User: I have a 78-residue minibinder against leucine-rich repeats (2 copies) from Alienimonas. How does it sit?

Target: MPTAVLFAAVLLAFQEPSSGEPPQVPPLSDADRAAIAAVEALGGQVVQRAQNDARLDVSFHLGDVELTAKHLDALVPLADRLHELNLRGTPFDDGLSRKLTLLTNLRKLHLEGTKIGDAALVPVGTLERLEYLNLYGTKVTDAGLKNLRGLVALRSLYVWDTAVTTAGALALMKDLPEVQIVGVDLPPAPRTPLNAPKPAPETAPEEDQE

Starting binder: MTLEESRREFRRRSPDEELLDMMEAVIERGGEEEFERFKKAAFKFLKENSDSPDYYELQEIIFFILDEAQKKVRRKRQ

Modelled complex:
Amino acid sequence: MPTAVLFAAVLLAFQEPSSGEPPQVPPLSDADRAAIAAVEALGGQVVQRAQNDARLDVSFHLGDVELTAKHLDALVPLADRLHELNLRGTPFDDGLSRKLTLLTNLRKLHLEGTKIGDAALVPVGTLERLEYLNLYGTKVTDAGLKNLRGLVALRSLYVWDTAVTTAGALALMKDLPEVQIVGVDLPPAPRTPLNAPKPAPETAPEEDQE
Amino acid sequence: MTLEESRREFRRRSPDEELLDMMEAVIERGGEEEFERFKKAAFKFLKENSDSPDYYELQEIIFFILDEAQKKVRRKRQ
Repeated sequence: MPTAVLFAAVLLAFQEPSSGEPPQVPPLSDADRAAIAAVEALGGQVVQRAQNDARLDVSFHLGDVELTAKHLDALVPLADRLHELNLRGTPFDDGLSRKLTLLTNLRKLHLEGTKIGDAALVPVGTLERLEYLNLYGTKVTDAGLKNLRGLVALRSLYVWDTAVTTAGALALMKDLPEVQIVGVDLPPAPRTPLNAPKPAPETAPEEDQE
Repeated sequence: MTLEESRREFRRRSPDEELLDMMEAVIERGGEEEFERFKKAAFKFLKENSDSPDYYELQEIIFFILDEAQKKVRRKRQ
């Protein structure tokens, strides 16, 4: 019997219905299915995250989608459940970037190889739940990174093949100490800010103090 | 993830021997010249494999190795 199947069954048996973390969205309605079909008709791929997680991951990167405002507008009826958006390699640019501000629940955003520069990071900087941002091969610079300083949930930022420098990355890390920035020459980054470097001893007898 | 684990995972997902050789050169020698060659080849590989079903797994592996290699070059400059 696969270990993963057994593990999932045990978890369901011992846990209260609420898992605590991922905000659950309602199952897909007929209106949601119609909105999904509209996105698919525009060349988007829509994938539900899991059988018991009705959040959606949407991608336009497959094929030669000529991305325009109508593609992004088609996402708005799904905004509450949109978890990941992949625009990699599309002609997405600064002019279209304001359309992202309505997608407030995004946690992952792929902008690799798009035509954005620093101006697009203004609306991206409003996506307060964003955890992953990939800017590989874009025209962003240190000036653009300043717009991301409020993204307190951000954990992964990729800046390979951009004009971002070590100085710009270090400045952002002062505002976002939990972010891992990949694509610049950094000294060892500060470790997770929630936990100082882990305690060295194999024992951590907190109880011994009382 | 370790460099060895990352190299093994890359070989399993994509048998690009030329890129693997450059990975090994950067890992062994860690010089700026090897790093720049590997970086250029890695970006070319990602562009040529943009339609791979494993694209993001490959990208993560490559970015990890690039980051580790860059740290090696940094240490040698010191």

Advisor: All structures and binding effects here are computed, not measured. The binder's third and fourth helices face the target. Binder F35, K39, F43, F63 and L66 surround target W160. Binder Y56 and Q59 hydrogen-bond into a polar patch around target E112, while R74 and R77 form salt bridges with target D185.

User: Would Y55A, Y56R and E60L be preferred over the start?

Advisor: No, the start is predicted to bind far better. Both tyrosines lie against target R88, and Y56 hydrogen-bonds to N86, R88, H110 and E112. Arginine might repel R88, but the candidate has no reliable pose to confirm that.

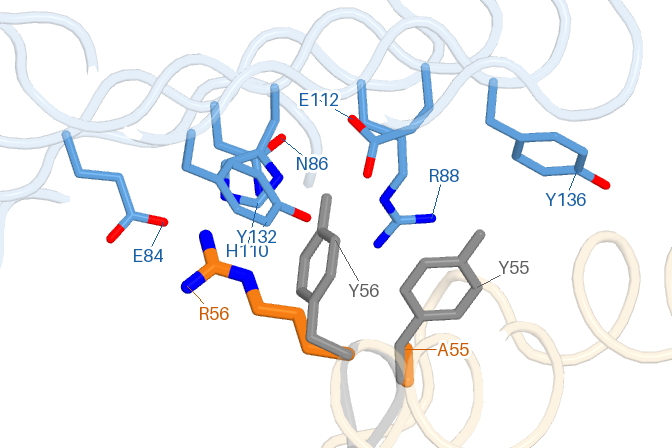
Y56R and Y55A overlaid on the earlier pose near target R88, with old side chains gray, new ones orange and target residues blue. Here and below, any dashes link polar atoms that lie close in one sampled model; the description keeps to bonds found in a majority of the models.

User: What are Y56L, F63H and D67N likely to do to binding?

Advisor: Greatly diminish it, by prediction, leaving placement uncertain. Leucine lacks tyrosine's hydroxyl, and polar histidine may fit poorly where F63 meets target Y136, Y158 and W160.

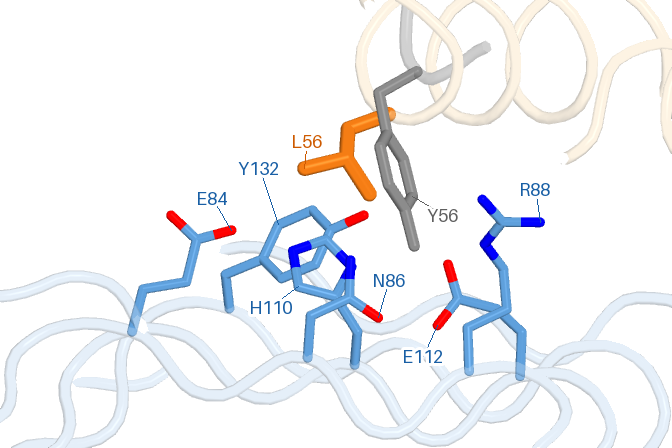
Y56L overlaid on the earlier pose near target N86 and H110.

User: Is Y56W with Q70F and R74K an improvement or a regression?

Advisor: A large predicted regression, without a dependable pose. Bulkier rings may crowd the polar patch and target D185, which Q70 and R74 both contact.

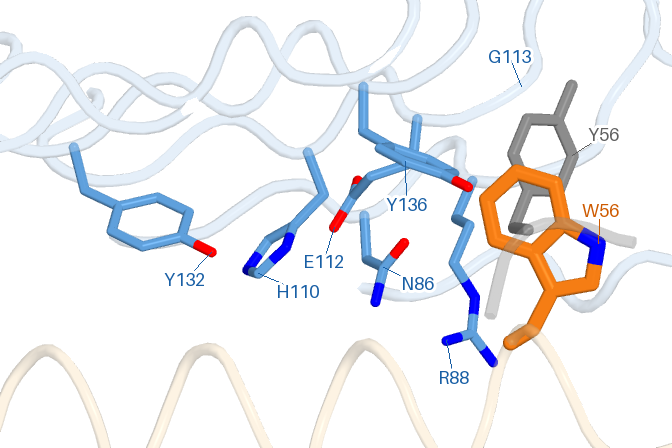
Y56W beside target R88, H110 and E112.

User: What would you expect from K39H, Q59H, E60H and F63Y?

Advisor: Much weaker predicted binding. K39 and F63 touch target W160, and Q59 hydrogen-bonds to target E112 and N134. Both regions may suffer, but the new contacts are unresolved.

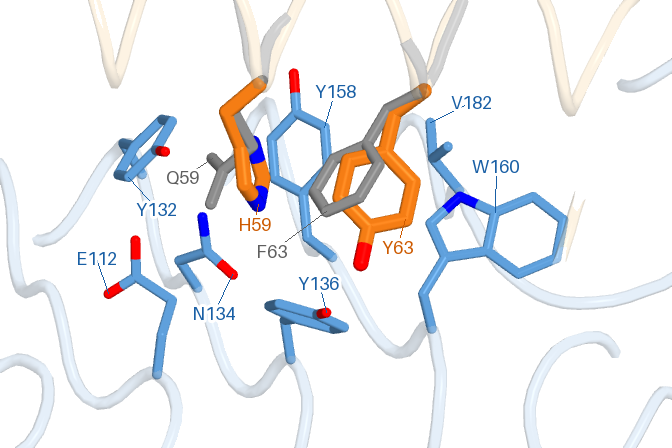
F63Y and Q59H overlaid on the earlier pose near target N134 and W160.

User: What consequence do F64E, D67Q and R74W have?

Advisor: Predicted binding becomes stronger, making this the current lead. W74 gives up the salt bridge to target D185 but keeps L186 and P187 and reaches P188; flat aromatic rings often stack well on prolines. Q67 rests against target V182, which aspartate only grazed, while E64 makes no lasting contact. Either packing gain could be responsible.

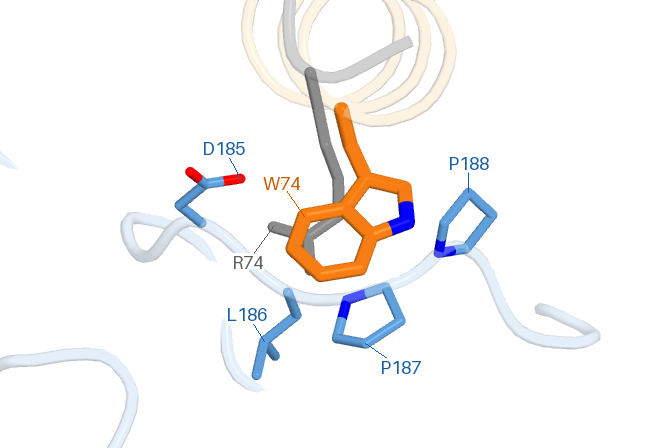
R74W beside target D185, L186, P187 and P188.

User: Is M22E, Y56D, I65M and K71E an upgrade over the current lead?

Advisor: Yes, a predicted upgrade, and all are carried forward. D56 trades tyrosine's hydrogen bonds and packing for a salt bridge with target R88, so that ring is dispensable. E71 stays against target P188 and pairs with R191. Positions 22 and 65 lack steady target contacts, suggesting the benefit comes from matching the target's arginines with acids.

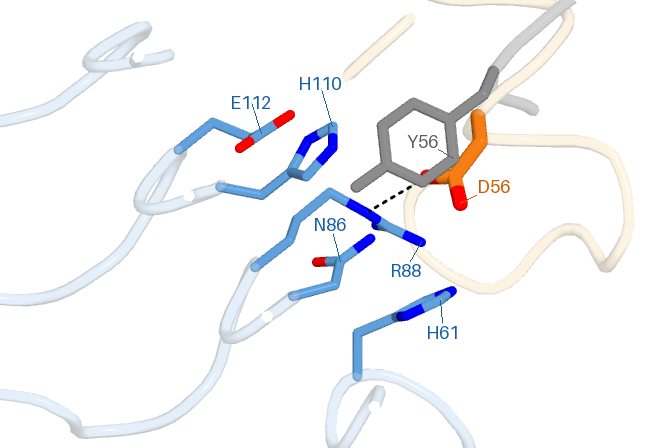
Y56D beside target N86 and R88.

User: Would D56T, Q59S, E71W and W74L be preferred?

Advisor: No, the current lead is predicted to bind far better. The acids facing target R88 and R191 disappear, and the side chains at 59 and 74 shrink. No convincing pose emerges.

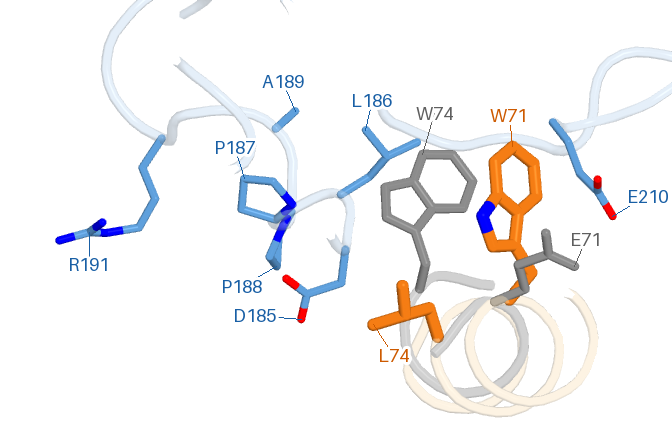
W74L and E71W near target P187, P188 and R191.

User: What are F43Q, L46Y, Y55F and F63L likely to do?

Advisor: Sharply diminish predicted binding. F43 and F63 both touch target Y136 and W160, so losing their rings plausibly hurts, although this candidate cannot be placed with confidence.

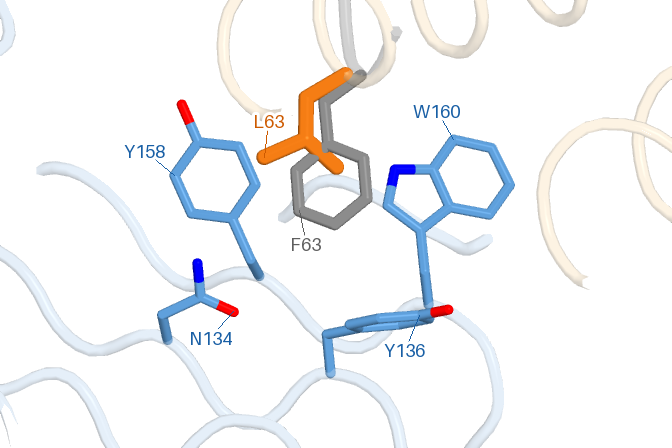
F63L overlaid on the earlier pose near target Y136, Y158 and W160.

User: Is E22M, D56E and E71R an improvement or a regression?

Advisor: A predicted regression. The binder shifts, and E56 hydrogen-bonds to target N86 instead of pairing with R88. R71 still touches target P188 but brings positive charge near R191, and a salt bridge that binder E64 makes with R191 in the current lead is lost. Poorer charge matching is the likely cause.

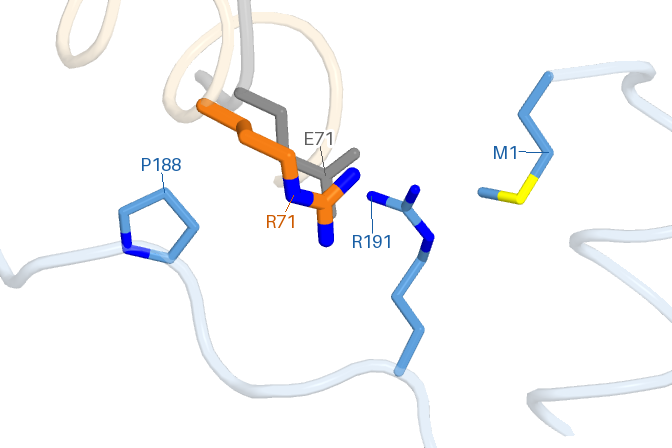
E71R near target P188 and R191, with the old binder overlaid on the new pose.

User: What would you expect from F63L, E71P and R77H?

Advisor: Much weaker modelled binding. In a shifted pose, L63 keeps target Y158 and W160 but loses Y136. Salt bridges to target R191 and D185 vanish, and proline may distort the helix. New hydrogen bonds to target Y132, Y158 and W160 apparently cannot compensate.

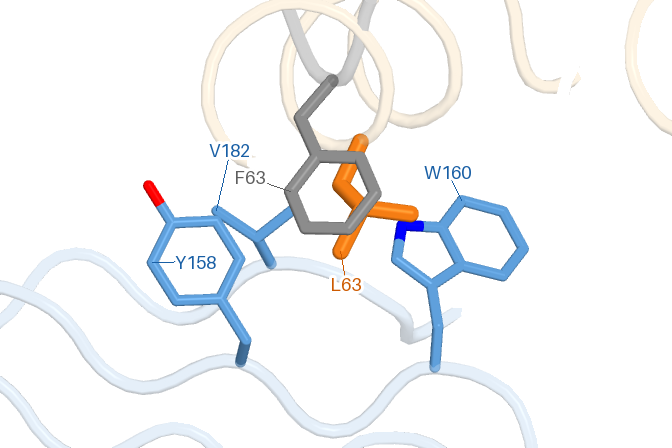
F63L near target Y158 and W160, with the old binder overlaid on the new pose.

User: What consequence do F43W, W74Y and R75V have?

Advisor: Computed binding becomes far weaker, with no settled pose. Tryptophan may be too large beside target Y136 and W160, while smaller residues at 74 and 75 may cover target P188 less well.

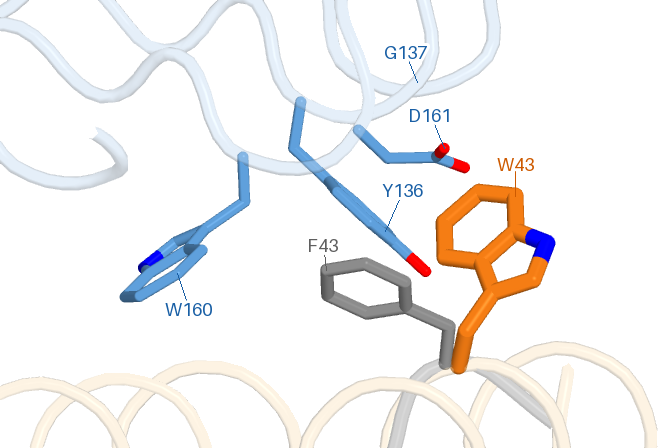
F43W overlaid on the earlier pose near target Y136, W160 and D161.

User: Is D56E, Q59E, Q67D and K72E an upgrade?

Advisor: No, a steep predicted downgrade. The new arrangement is uncertain, but E59 could repel target E112, and the shorter D67 may lose glutamine's contacts with target V182 and R191.

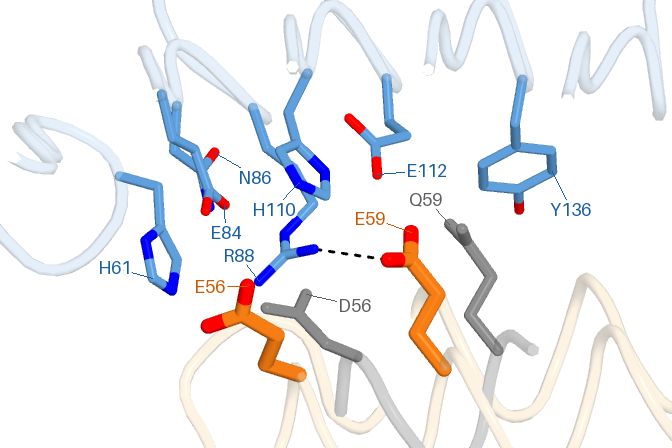
Q59E and D56E near target R88 and E112.

User: Would F35Y, F43W, Y55K and E64R be preferred?

Advisor: No, the current lead is expected to bind much better. The mutations enlarge rings around target W160 and put positive charges near target R88 and R191. Crowding and repulsion are plausible, though no trustworthy pose shows either.

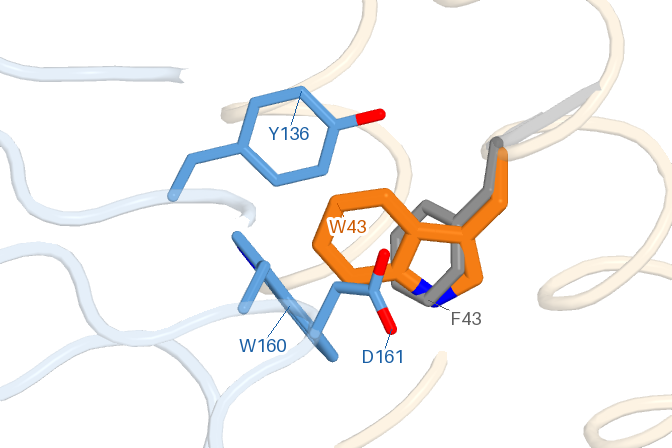
F43W overlaid on the earlier pose beside target Y136 and W160.

User: What are L66W, Q67M and W74L likely to do?

Advisor: Greatly diminish predicted binding, leaving the geometry unclear. W66 may crowd target W160, methionine lacks the amide that bonds to target R191, and leucine offers the target's prolines less surface.

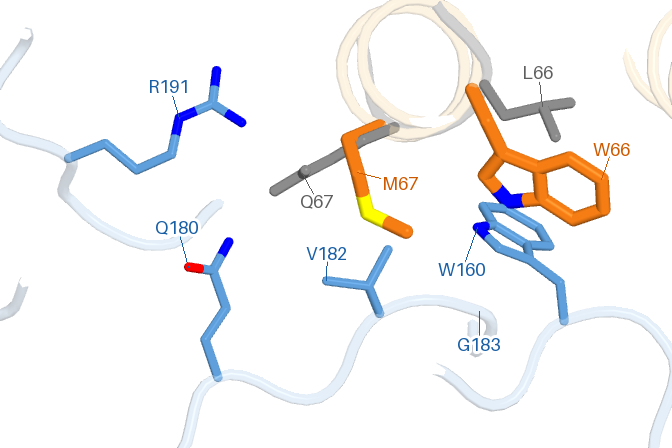
Q67M and L66W overlaid on the earlier pose near target W160, V182 and R191.

User: Is F43M, S50L and E64D an improvement or a regression?

Advisor: A large computed regression. M43 keeps target Y136 and W160 but loses D161, D64 no longer reaches target R191, and binder D56 sits near the like-charged target E112. These costs seem to outweigh M43's backbone hydrogen bond with Y136 and L50's added packing against target R88.

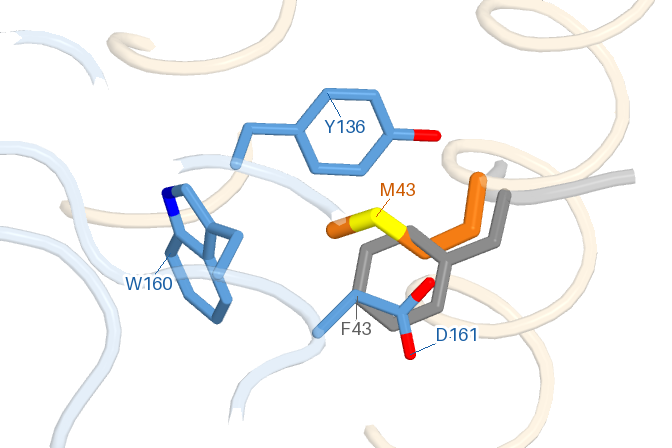
F43M beside target Y136, W160 and D161.

User: What would you expect from F43W, S50W, E64Y and W74M?

Advisor: Far weaker predicted binding. The candidate adds bulk near target W160 and R88, removes an acid facing R191 and loses the ring against P187 and P188. Without a reliable pose, the cause stays open.

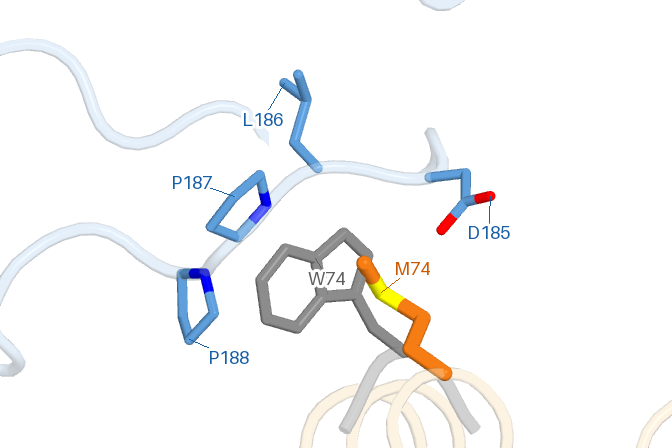
W74M beside target L186, P187 and P188.

User: What consequence do P15G, D16N and F43Y have?

Advisor: Predicted binding becomes stronger, and this becomes the current lead. Y43 preserves phenylalanine's contacts with target Y136, W160 and D161 and adds a hydrogen bond to the D161 backbone. That is a plausible explanation, though the loop mutations, which make no steady target contact, could contribute indirectly.

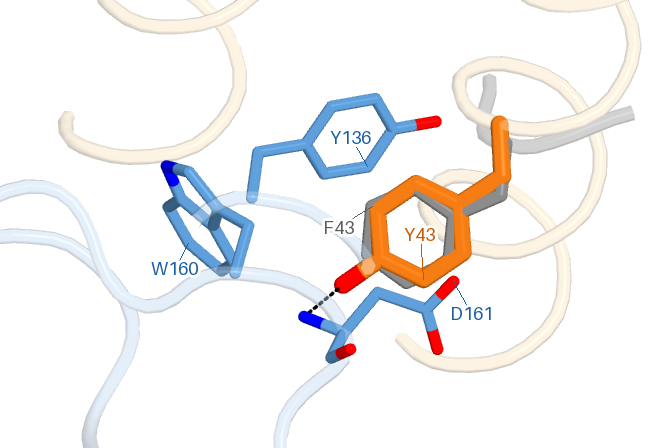
F43Y beside target Y136, W160 and D161.

User: Which design is best overall, and what does this target want?

Advisor: That candidate, which is predicted to bind far better than the start. It carries P15G, D16N, M22E, F43Y, Y56D, F64E, I65M, D67Q, K71E and R74W.

Final binder: MTLEESRREFRRRSGNEELLDEMEAVIERGGEEEFERFKKAAYKFLKENSDSPDYDELQEIIFEMLQEAQEKVWRKRQ

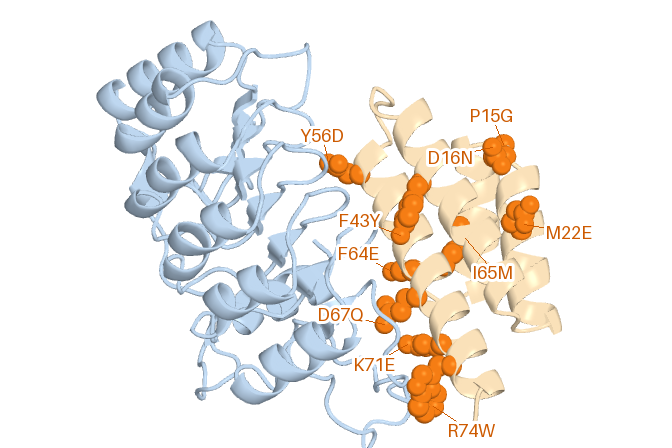
The final complex, with the target pale blue, the binder pale orange and side chains that differ from the start as orange spheres.

Mutations came in groups, so preferences at single positions are inferences. The predictions favor aromatic binder residues Y43 and F63 against target Y136 and W160, supported by F35, K39, L46 and L66. They favor neutral Q59 facing target E112 and N134, Q67 on V182, a broad W74 ring along L186 to P188, and Q70 and R77 at D185.

They also favor acids near the target's arginines, though the pairings vary. In the final model, binder E68 bridges to target R191, while S50 and Y55 hold R88 without a steady contact from D56.

The predictions argue against like charges near target R88, E112 or R191, proline within the fourth helix, tryptophan or nonaromatic residues at binder position 43, and replacing F63 or W74.